# Tuning a minibinder against a DUF2513 domain-containing protein

The surface this binder covers on its target, a DUF2513 domain-containing protein, is mostly helical and mixes hydrophobic, polar and charged side chains. The structures and binding effects described here are all computed, not measured.

Target sequence: MRLNQDCVRQVMLDIEERMPYGGYLAYDQLLDFNAHKQFGSDDVNYCIEKLSEAGFLTTRTFIQSGSKYDVSIESITWQGHLFLDNIRDNESWKKVKQIADKVASASLLVTAELAGKYALSTISKHLGL

Starting 73-residue minibinder: NIRETIRALLRIFRALTFLVKLFILDRKDELRKASKKDKKKKKKLKREIRVLKRMKRIFSAIARILQAVLDNN

Predicted complex (target, then binder):
């Protein structure tokens, strides 16, 4: 279990910044990602794999001998853009991460109860309830 | 204003719904890779996936309610 939420977010931000319309991001362009510098190749590759499986990215596996990174990113999908729209804001991400960390790190039964209580408290606070 | 507060909350719960989808996939990979002999780990992972699916439904439902409030006001 290797998925890092901050890596996921940074990967999506890096793709958004660099993706040309109608083009793709080649393997060697991925090496310049802020996520690559921050989290390393294994975490970035795993994040891209899961984001592709979740339907947020389309990718192509490129087989090349001696390559540390042989995946290209062809597009951000509609679902990927919706995800990105909801995580781009730093203040929103802080709150998302607080809940997500509890979901990821604790017993799932305890985490589910804590997440539900936290969500209700947050809604009540913002709506003045 | 209240509409902007509701939009901010909507973003949070949509983001959580999307992230929990990724957490489920991560657990499914771990389950697939787990040794057949480690019944305790497999049972724990199956339970975690079930809870994560319930949480995803809760977060998605909250987002739908918030969207409906925006649509009706």
């Amino acid at each position: 279990m290797r998925l890092n939420q901050d890596c996921v977010r940074q990967v999506m931000l890096d793709i958004e910044e660099r993706m040309p319309y109608g083009g793709y991001l080649a393997y060697d362009q991925l090496l310049d990602f802020n996520a690559h510098k921050q989290f390393g190749s294994d975490d970035v590759n795993y994040c891209i794999e899961k984001l592709s499986e979740a339907g947020f990215l389309t990718t192509r596996t490129f087989i090349q001998s001696g390559s540390k990174y042989d995946v290209s990113i062809e597009s951000i999908t509609w679902q990927g853009h919706l995800f990105l729209d909801n995580i781009r804001d730093n203040e929103s991400w802080k709150k998302v991460k607080q809940i997500a960390d509890k979901v990821a790190s604790a017993s799932l039964l305890v985490t589910a109860e804590l997440a539900g209580k936290y969500a209700l408290s947050t809604i009540s606070k913002h709506l003045g309830l | 204003n209240i509409r902007e507060t509701i939009r901010a909350l909507l973003r949070i719960f949509r983001a959580l719904t999307f992230l929990v989808k990724l957490f489920i996939l991560d657990r499914k990979d771990e389950l697939r890779k787990a040794s057949k002999k480690d019944k305790k780990k497999k049972k724990k992972l199956k339970r975690e996936i079930r809870v994560l699916k319930r949480m995803k439904r809760i977060f998605s439902a909250i987002a739908r309610i918030l969207q409906a409030v925006l649509d009706n006001n």

Each variant mutates the current lead, initially the starting design, and is compared with it.

## 1. A15I+L22M

Q: Would A15I+L22M be considered an affinity-maturing change?

A: No, predicted affinity erodes sharply. In binder helix 1, Ala15 lies against target Asn86 and Val96, and isoleucine also reaches Ile87 and Trp93. Binder Leu22 fills a pocket of target Leu3, Val8, Lys50, Leu51 and Phe56, while methionine misses Phe56. Crowding at 15 or a poorer fit at 22 could be responsible.

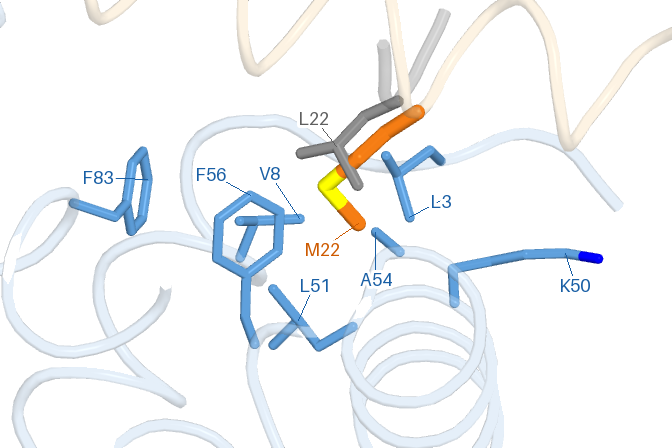
L22M near target Leu3, Val8, Leu51 and Phe56, with the old side chain gray, the new one orange and target residues blue. Dashes in these pictures mark polar contacts in a single prediction; only those that persist from model to model count as bonds in the text.

## 2. R11N+L22Y

Q: Is it true that R11N+L22Y would leave binding unaffected?

A: No, predicted binding drops steeply. Binder Arg11 originally rests on target Asn86, but the variant cannot be placed reliably. Tyrosine may be too bulky and polar for the pocket around binder Leu22, though the two mutations cannot be separated.

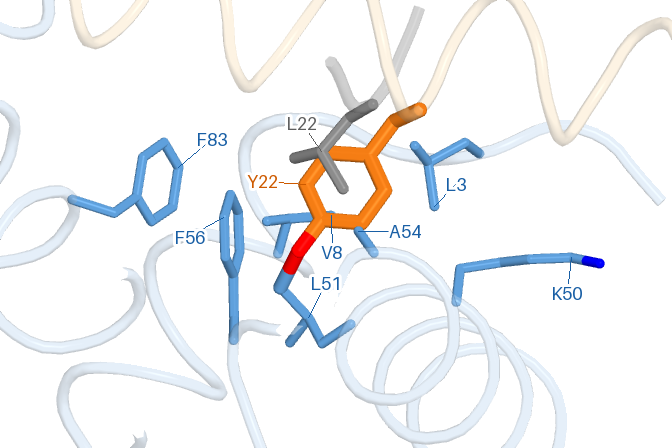
L22Y with target Val8, Leu51, Phe56 and Phe83.

## 3. L9A+A15V

Q: Could you assess whether L9A+A15V makes a better or a worse binder?

A: A worse binder, as modelled. Shortening binder Leu9 in helix 1 gives up target Thr122. Binder Val15 adds target Ile87 and Trp93, just as isoleucine does. Both variants that enlarge Ala15 fare poorly, hinting at tight space, but each carries a second mutation.

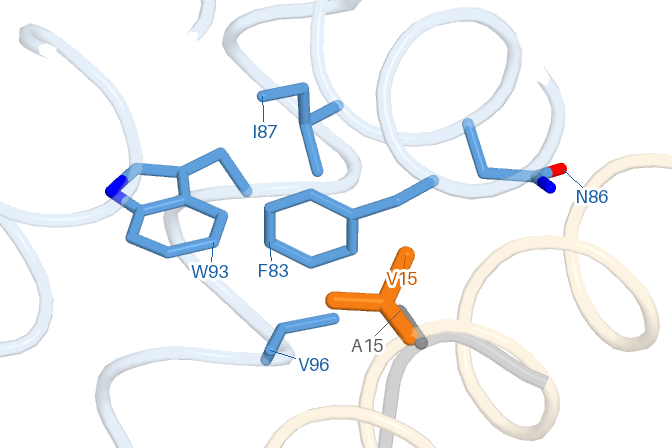
A15V with target Asn86, Ile87, Trp93 and Val96.

## 4. R47G+E48Y

Q: Can I order R47G+E48Y without worrying about losing binding?

A: Yes, binding is expected to hold steady. Neither original residue, both in binder helix 2, holds a lasting contact with the target. Glycine adds none and tyrosine only grazes target Ala106, so the interface probably changes little.

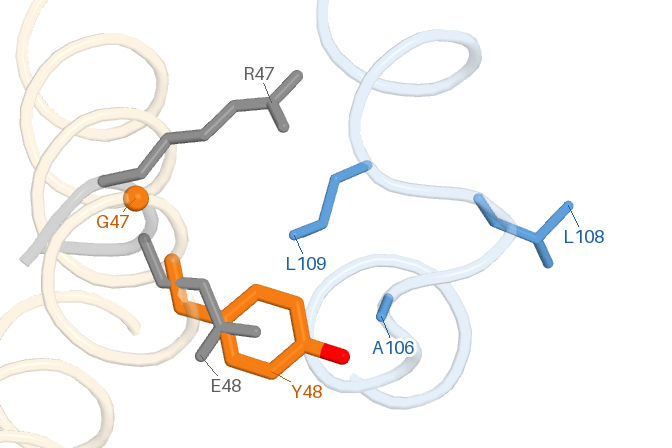
R47G+E48Y with target Ala106, Leu108 and Leu109.

## 5. T5L

Q: Could you check whether T5L gives the target a stronger partner than the current lead?

A: No, the predicted partner is equivalent. Binder Thr5, early in helix 1, just brushes target His126. Leucine settles against both His126 and Thr122, but this patch may be too peripheral to matter.

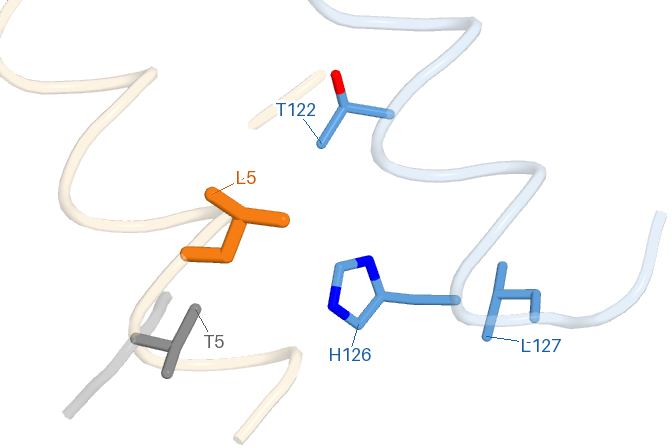
T5L with target Thr122, His126 and Leu127.

## 6. L9V

Q: Does L9V tend to improve or spoil binding?

A: It seems to do neither in the prediction. Valine keeps binder Leu9's contact with target Thr122 and adds Tyr118. A smaller hydrophobic side chain apparently serves equally well.

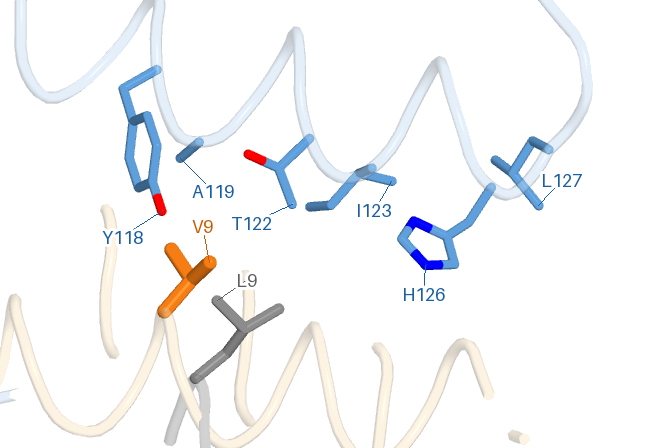
L9V with target Tyr118 and Thr122.

## 7. I12Q+R27M

Q: Would I12Q+R27M count as affinity maturation?

A: No, computed affinity stays flat. Both sit in binder helix 1. Glutamine lies against target Lys95 and Val96 as Ile12 does, suggesting room for a polar group. Methionine gives up only binder Arg27's faint touch on target Ala104.

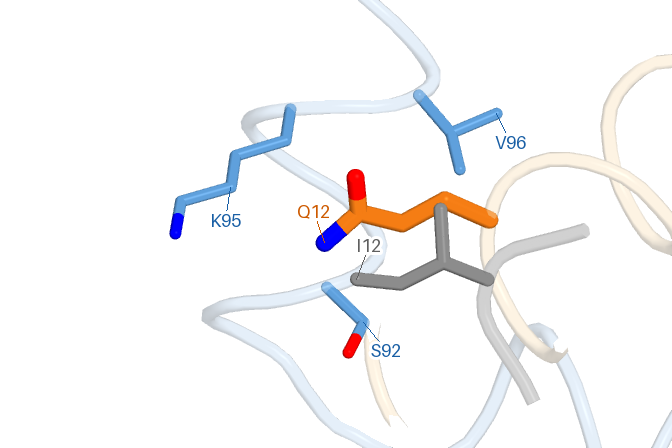
I12Q with target Ser92, Lys95 and Val96.

## 8. L22R

Q: Is it true that L22R would leave binding unaffected?

A: No, predicted binding falls dramatically, and no dependable bound structure emerges. This mutation stands alone, so position 22 is clearly sensitive. Arginine would push a positive charge among target Leu3, Val8, Leu51 and Phe56 and beside Lys50, probably a costly replacement for leucine.

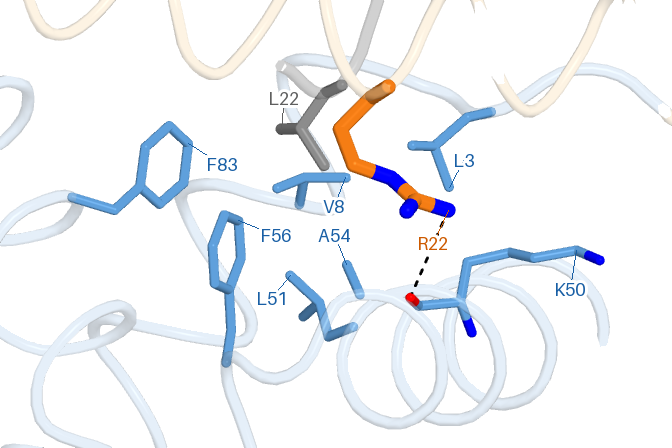
L22R with target Leu3, Val8, Lys50, Leu51 and Phe56.

## 9. L25Y

Q: Could I trouble you to assess whether L25Y makes a better or a worse binder?

A: A far worse one, by prediction. Binder Leu25, a helical turn past Leu22, lies across target Glu53 and Ala54. Tyrosine retains only Ala54, and binder Leu22 loses target Lys50. The ring may fit badly enough to disturb its neighbor.

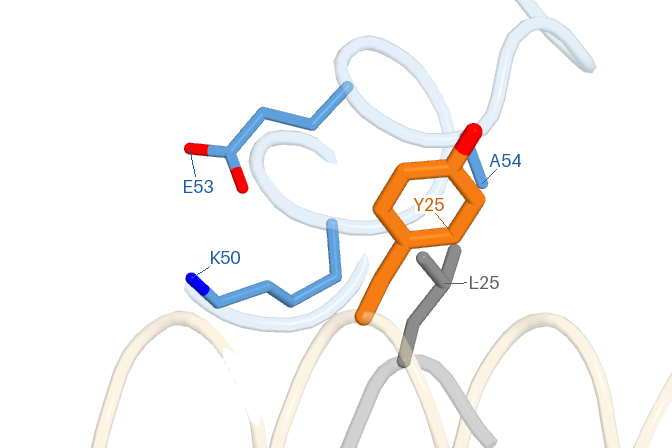
L25Y with target Lys50, Glu53 and Ala54.

## 10. K21E+D29S

Q: Can I order K21E+D29S without risking binding?

A: Yes, modelled binding holds steady. In binder helix 1, Glu21 loses Lys21's contact with target Ala54, including a backbone hydrogen bond. Binder Asp29 forms a salt bridge with target Lys50 but sits near the like-charged Glu49 and Glu53. Serine hydrogen-bonds to Lys50 without that repulsion. The effects could be small, or could cancel.

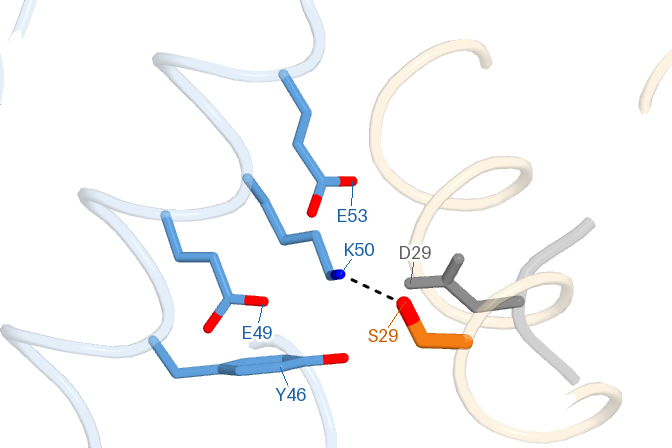
D29S with target Glu49, Lys50 and Glu53.

## 11. L22W

Q: If you have time, could you check whether L22W gives the target a stronger partner?

A: No, a much weaker one is predicted, with no trustworthy binding geometry. Tryptophan is hydrophobic like leucine, so greasiness alone seems insufficient. The pocket lined by target Val8, Leu51 and Phe56 probably restricts size and shape too.

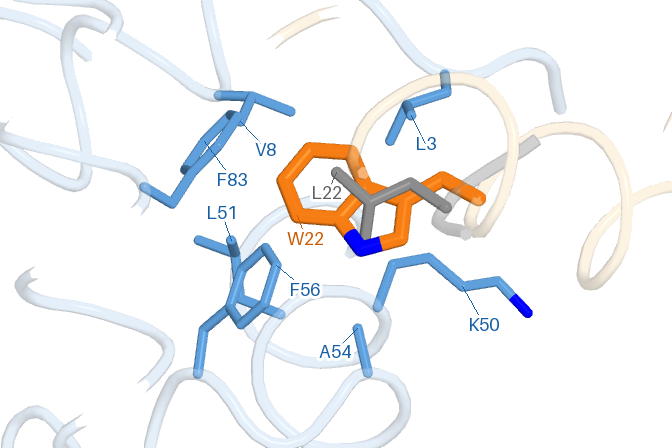
L22W with target Val8, Leu51, Phe56 and Phe83.

## 12. F18Q

Q: Could you let me know whether F18Q tends to improve or spoil binding?

A: It improves predicted binding and becomes the current lead. Binder Phe18, in helix 1, contacts target Phe56, Leu82 and Phe83. Glutamine lets go of Leu82, keeps both aromatic rings and hydrogen-bonds to target Asn86. A slimmer side chain with a polar tip seems to suit this border between hydrophobic and polar surface.

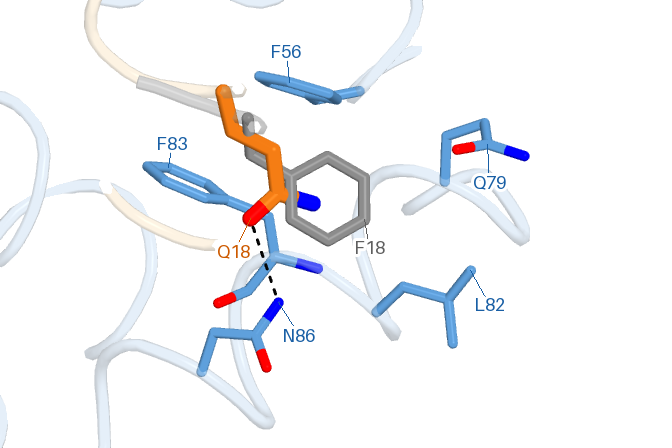
F18Q with target Phe56, Leu82, Phe83 and Asn86.

## 13. I62V

Q: Would I62V be considered affinity-maturing?

A: No, predicted affinity stays level. In the current lead, Ile62 of helix 2 only skims target Gly116. Valine skims Gly116 and Ala119, so removing a methyl group probably sacrifices little.

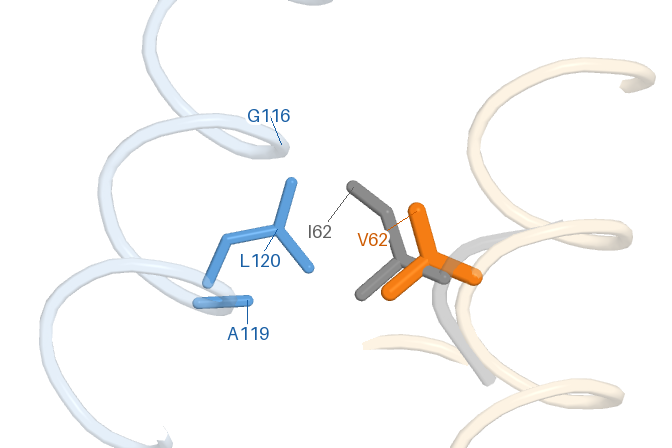
I62V with target Gly116, Ala119 and Leu120.

## 14. D29Q

Q: Is it true that D29Q would leave binding unaffected?

A: Yes, essentially unaffected in the model. Glutamine swaps the salt bridge to target Lys50 for a hydrogen bond and removes the repulsion from target Glu49. Binder Asp26 also loses its salt bridge to target Arg2, so gains and losses may balance.

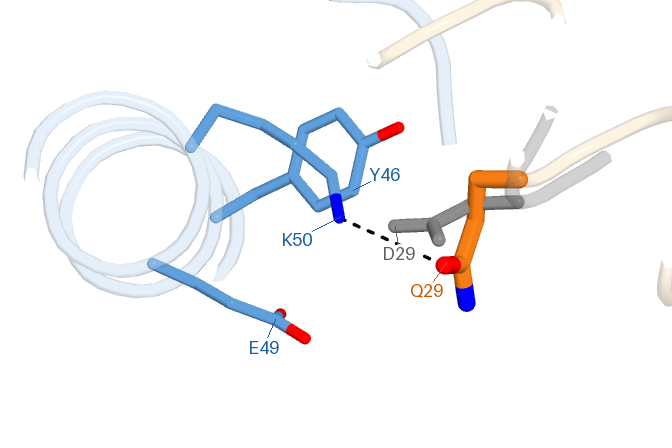
D29Q with target Tyr46, Glu49 and Lys50.

## 15. R11H+F23Q

Q: Does R11H+F23Q turn this into a better or a worse binder?

A: A worse binder is predicted. Binder Phe23, in helix 1, covers target Ala100, Val103 and Ala104, whereas glutamine merely grazes target Gln5. At binder position 11, histidine trades arginine's hydrogen bond to target Ser92 for one to Asn86. Lost hydrophobic cover is a plausible cause, though neither mutation is tested alone.

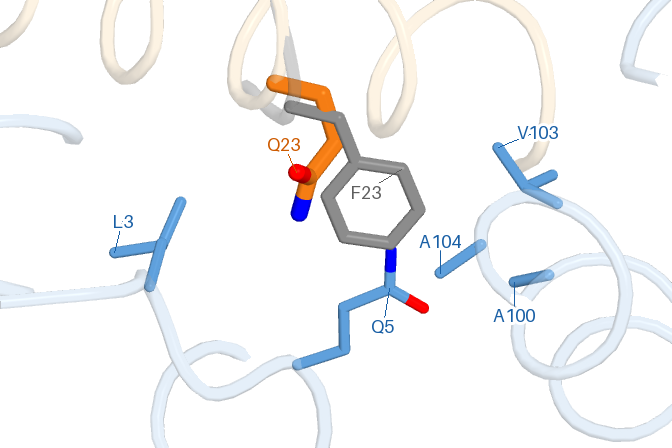
F23Q with target Gln5, Ala100, Val103 and Ala104.

## 16. D29S+M55I

Q: Can I order D29S+M55I without worrying about losing binding?

A: Yes, binding is expected to improve, and this variant takes over as the current lead. Binder Ser29 hydrogen-bonds to target Lys50 without aspartate's repulsion from Glu49. In binder helix 2, Met55 touches target Val103 and Leu108, while isoleucine meets Val103, Leu109 and Glu113. Binder Glu48 and Val51 also gain target Leu109. Helix 2 may be better seated, but the credit belongs to the pair.

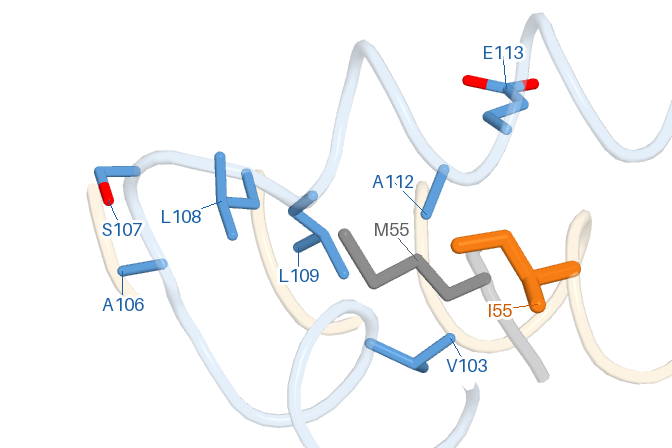
M55I with target Val103, Leu108, Leu109 and Glu113.

## 17. L9D+I12V

Q: Could you check whether L9D+I12V gives the target a stronger partner than the current lead?

A: No, an equivalent one, as computed. Binder Leu9 now lacks a stable contact, while aspartate forms a salt bridge with target Lys125 and a hydrogen bond with His126. Binder Val12 keeps target Lys95 and Val96 and adds Ser92. Binder Glu48 and Val51 lose target Leu109, however, which may offset the gains.

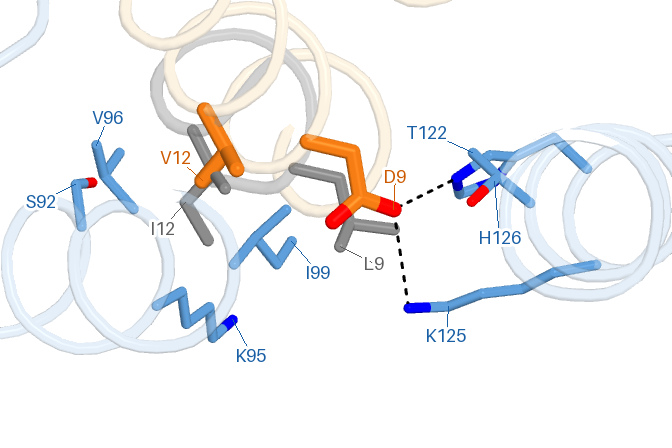
L9D+I12V with target Lys95, Val96, Lys125 and His126.

## 18. R27S+I55L

Q: Would R27S+I55L tend to improve or spoil binding?

A: Neither, according to the prediction. Binder Arg27 hydrogen-bonds to the backbone of target Ala104 but sits near the positive Arg2, and serine hydrogen-bonds to Arg2 instead. Leucine shifts binder position 55 from target Val103, Leu109 and Glu113 to Thr111 and Ala112. This looks like an even exchange.

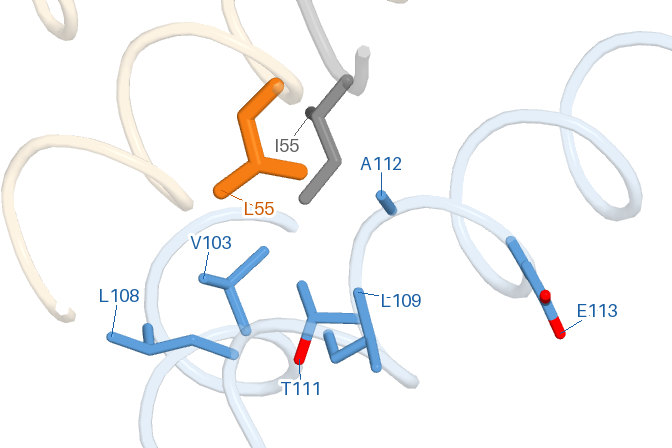
I55L with target Val103, Leu109, Thr111, Ala112 and Glu113.

## 19. I12V

Q: Would I12V be an affinity-maturing change?

A: No, predicted affinity stays flat. Valine touches target Lys95 and Val96 just as binder Ile12 does, so the extra methyl group appears dispensable.

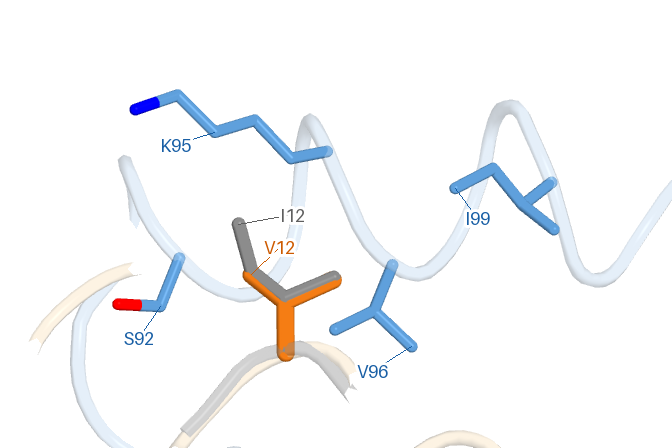
I12V with target Lys95, Val96 and Ile99.

## What this target wants

The best design overall is variant 16, carrying F18Q+D29S+M55I. It is predicted to bind better than the starting design, with a confidently modelled interface.

Final sequence: NIRETIRALLRIFRALTQLVKLFILDRKSELRKASKKDKKKKKKLKREIRVLKRIKRIFSAIARILQAVLDNN

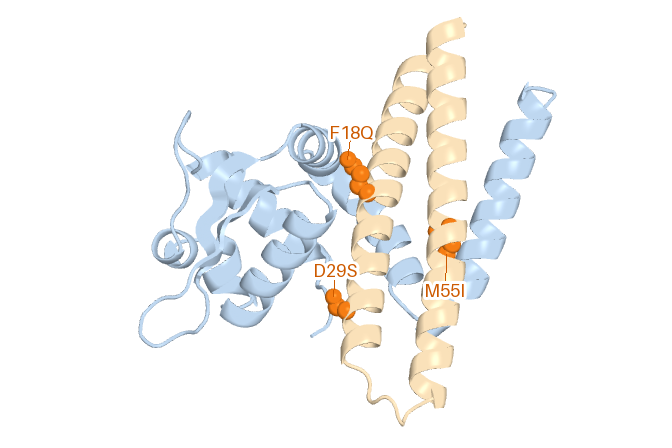
The final complex, with the target pale blue, the binder pale orange and the mutated side chains as orange spheres.

The predictions favor a closely fitted hydrophobic face on binder helix 1. Keep leucine at 22, against target Val8, Leu51 and Phe56, and at 25, across target Glu53 and Ala54. Alanine at 15 and phenylalanine at 23 are the safer choices, though that evidence comes from paired mutations. Binder Leu16 and Leu19 complete the face but are untested.

Along the edges, the predictions favor matched polar groups, most clearly glutamine at 18, hydrogen-bonded to target Asn86. Serine at 29, facing target Lys50, helps when combined with isoleucine at 55 in helix 2, facing target Val103 and Leu109. Binder positions 5, 9, 12, 27, 47, 48 and 62 accept some changes without predicted gain.

Avoid arginine or bulky rings at 22 and tyrosine at 25, and be wary of enlarging 15 or making 23 polar. Extra contacts alone do not guarantee better predicted binding.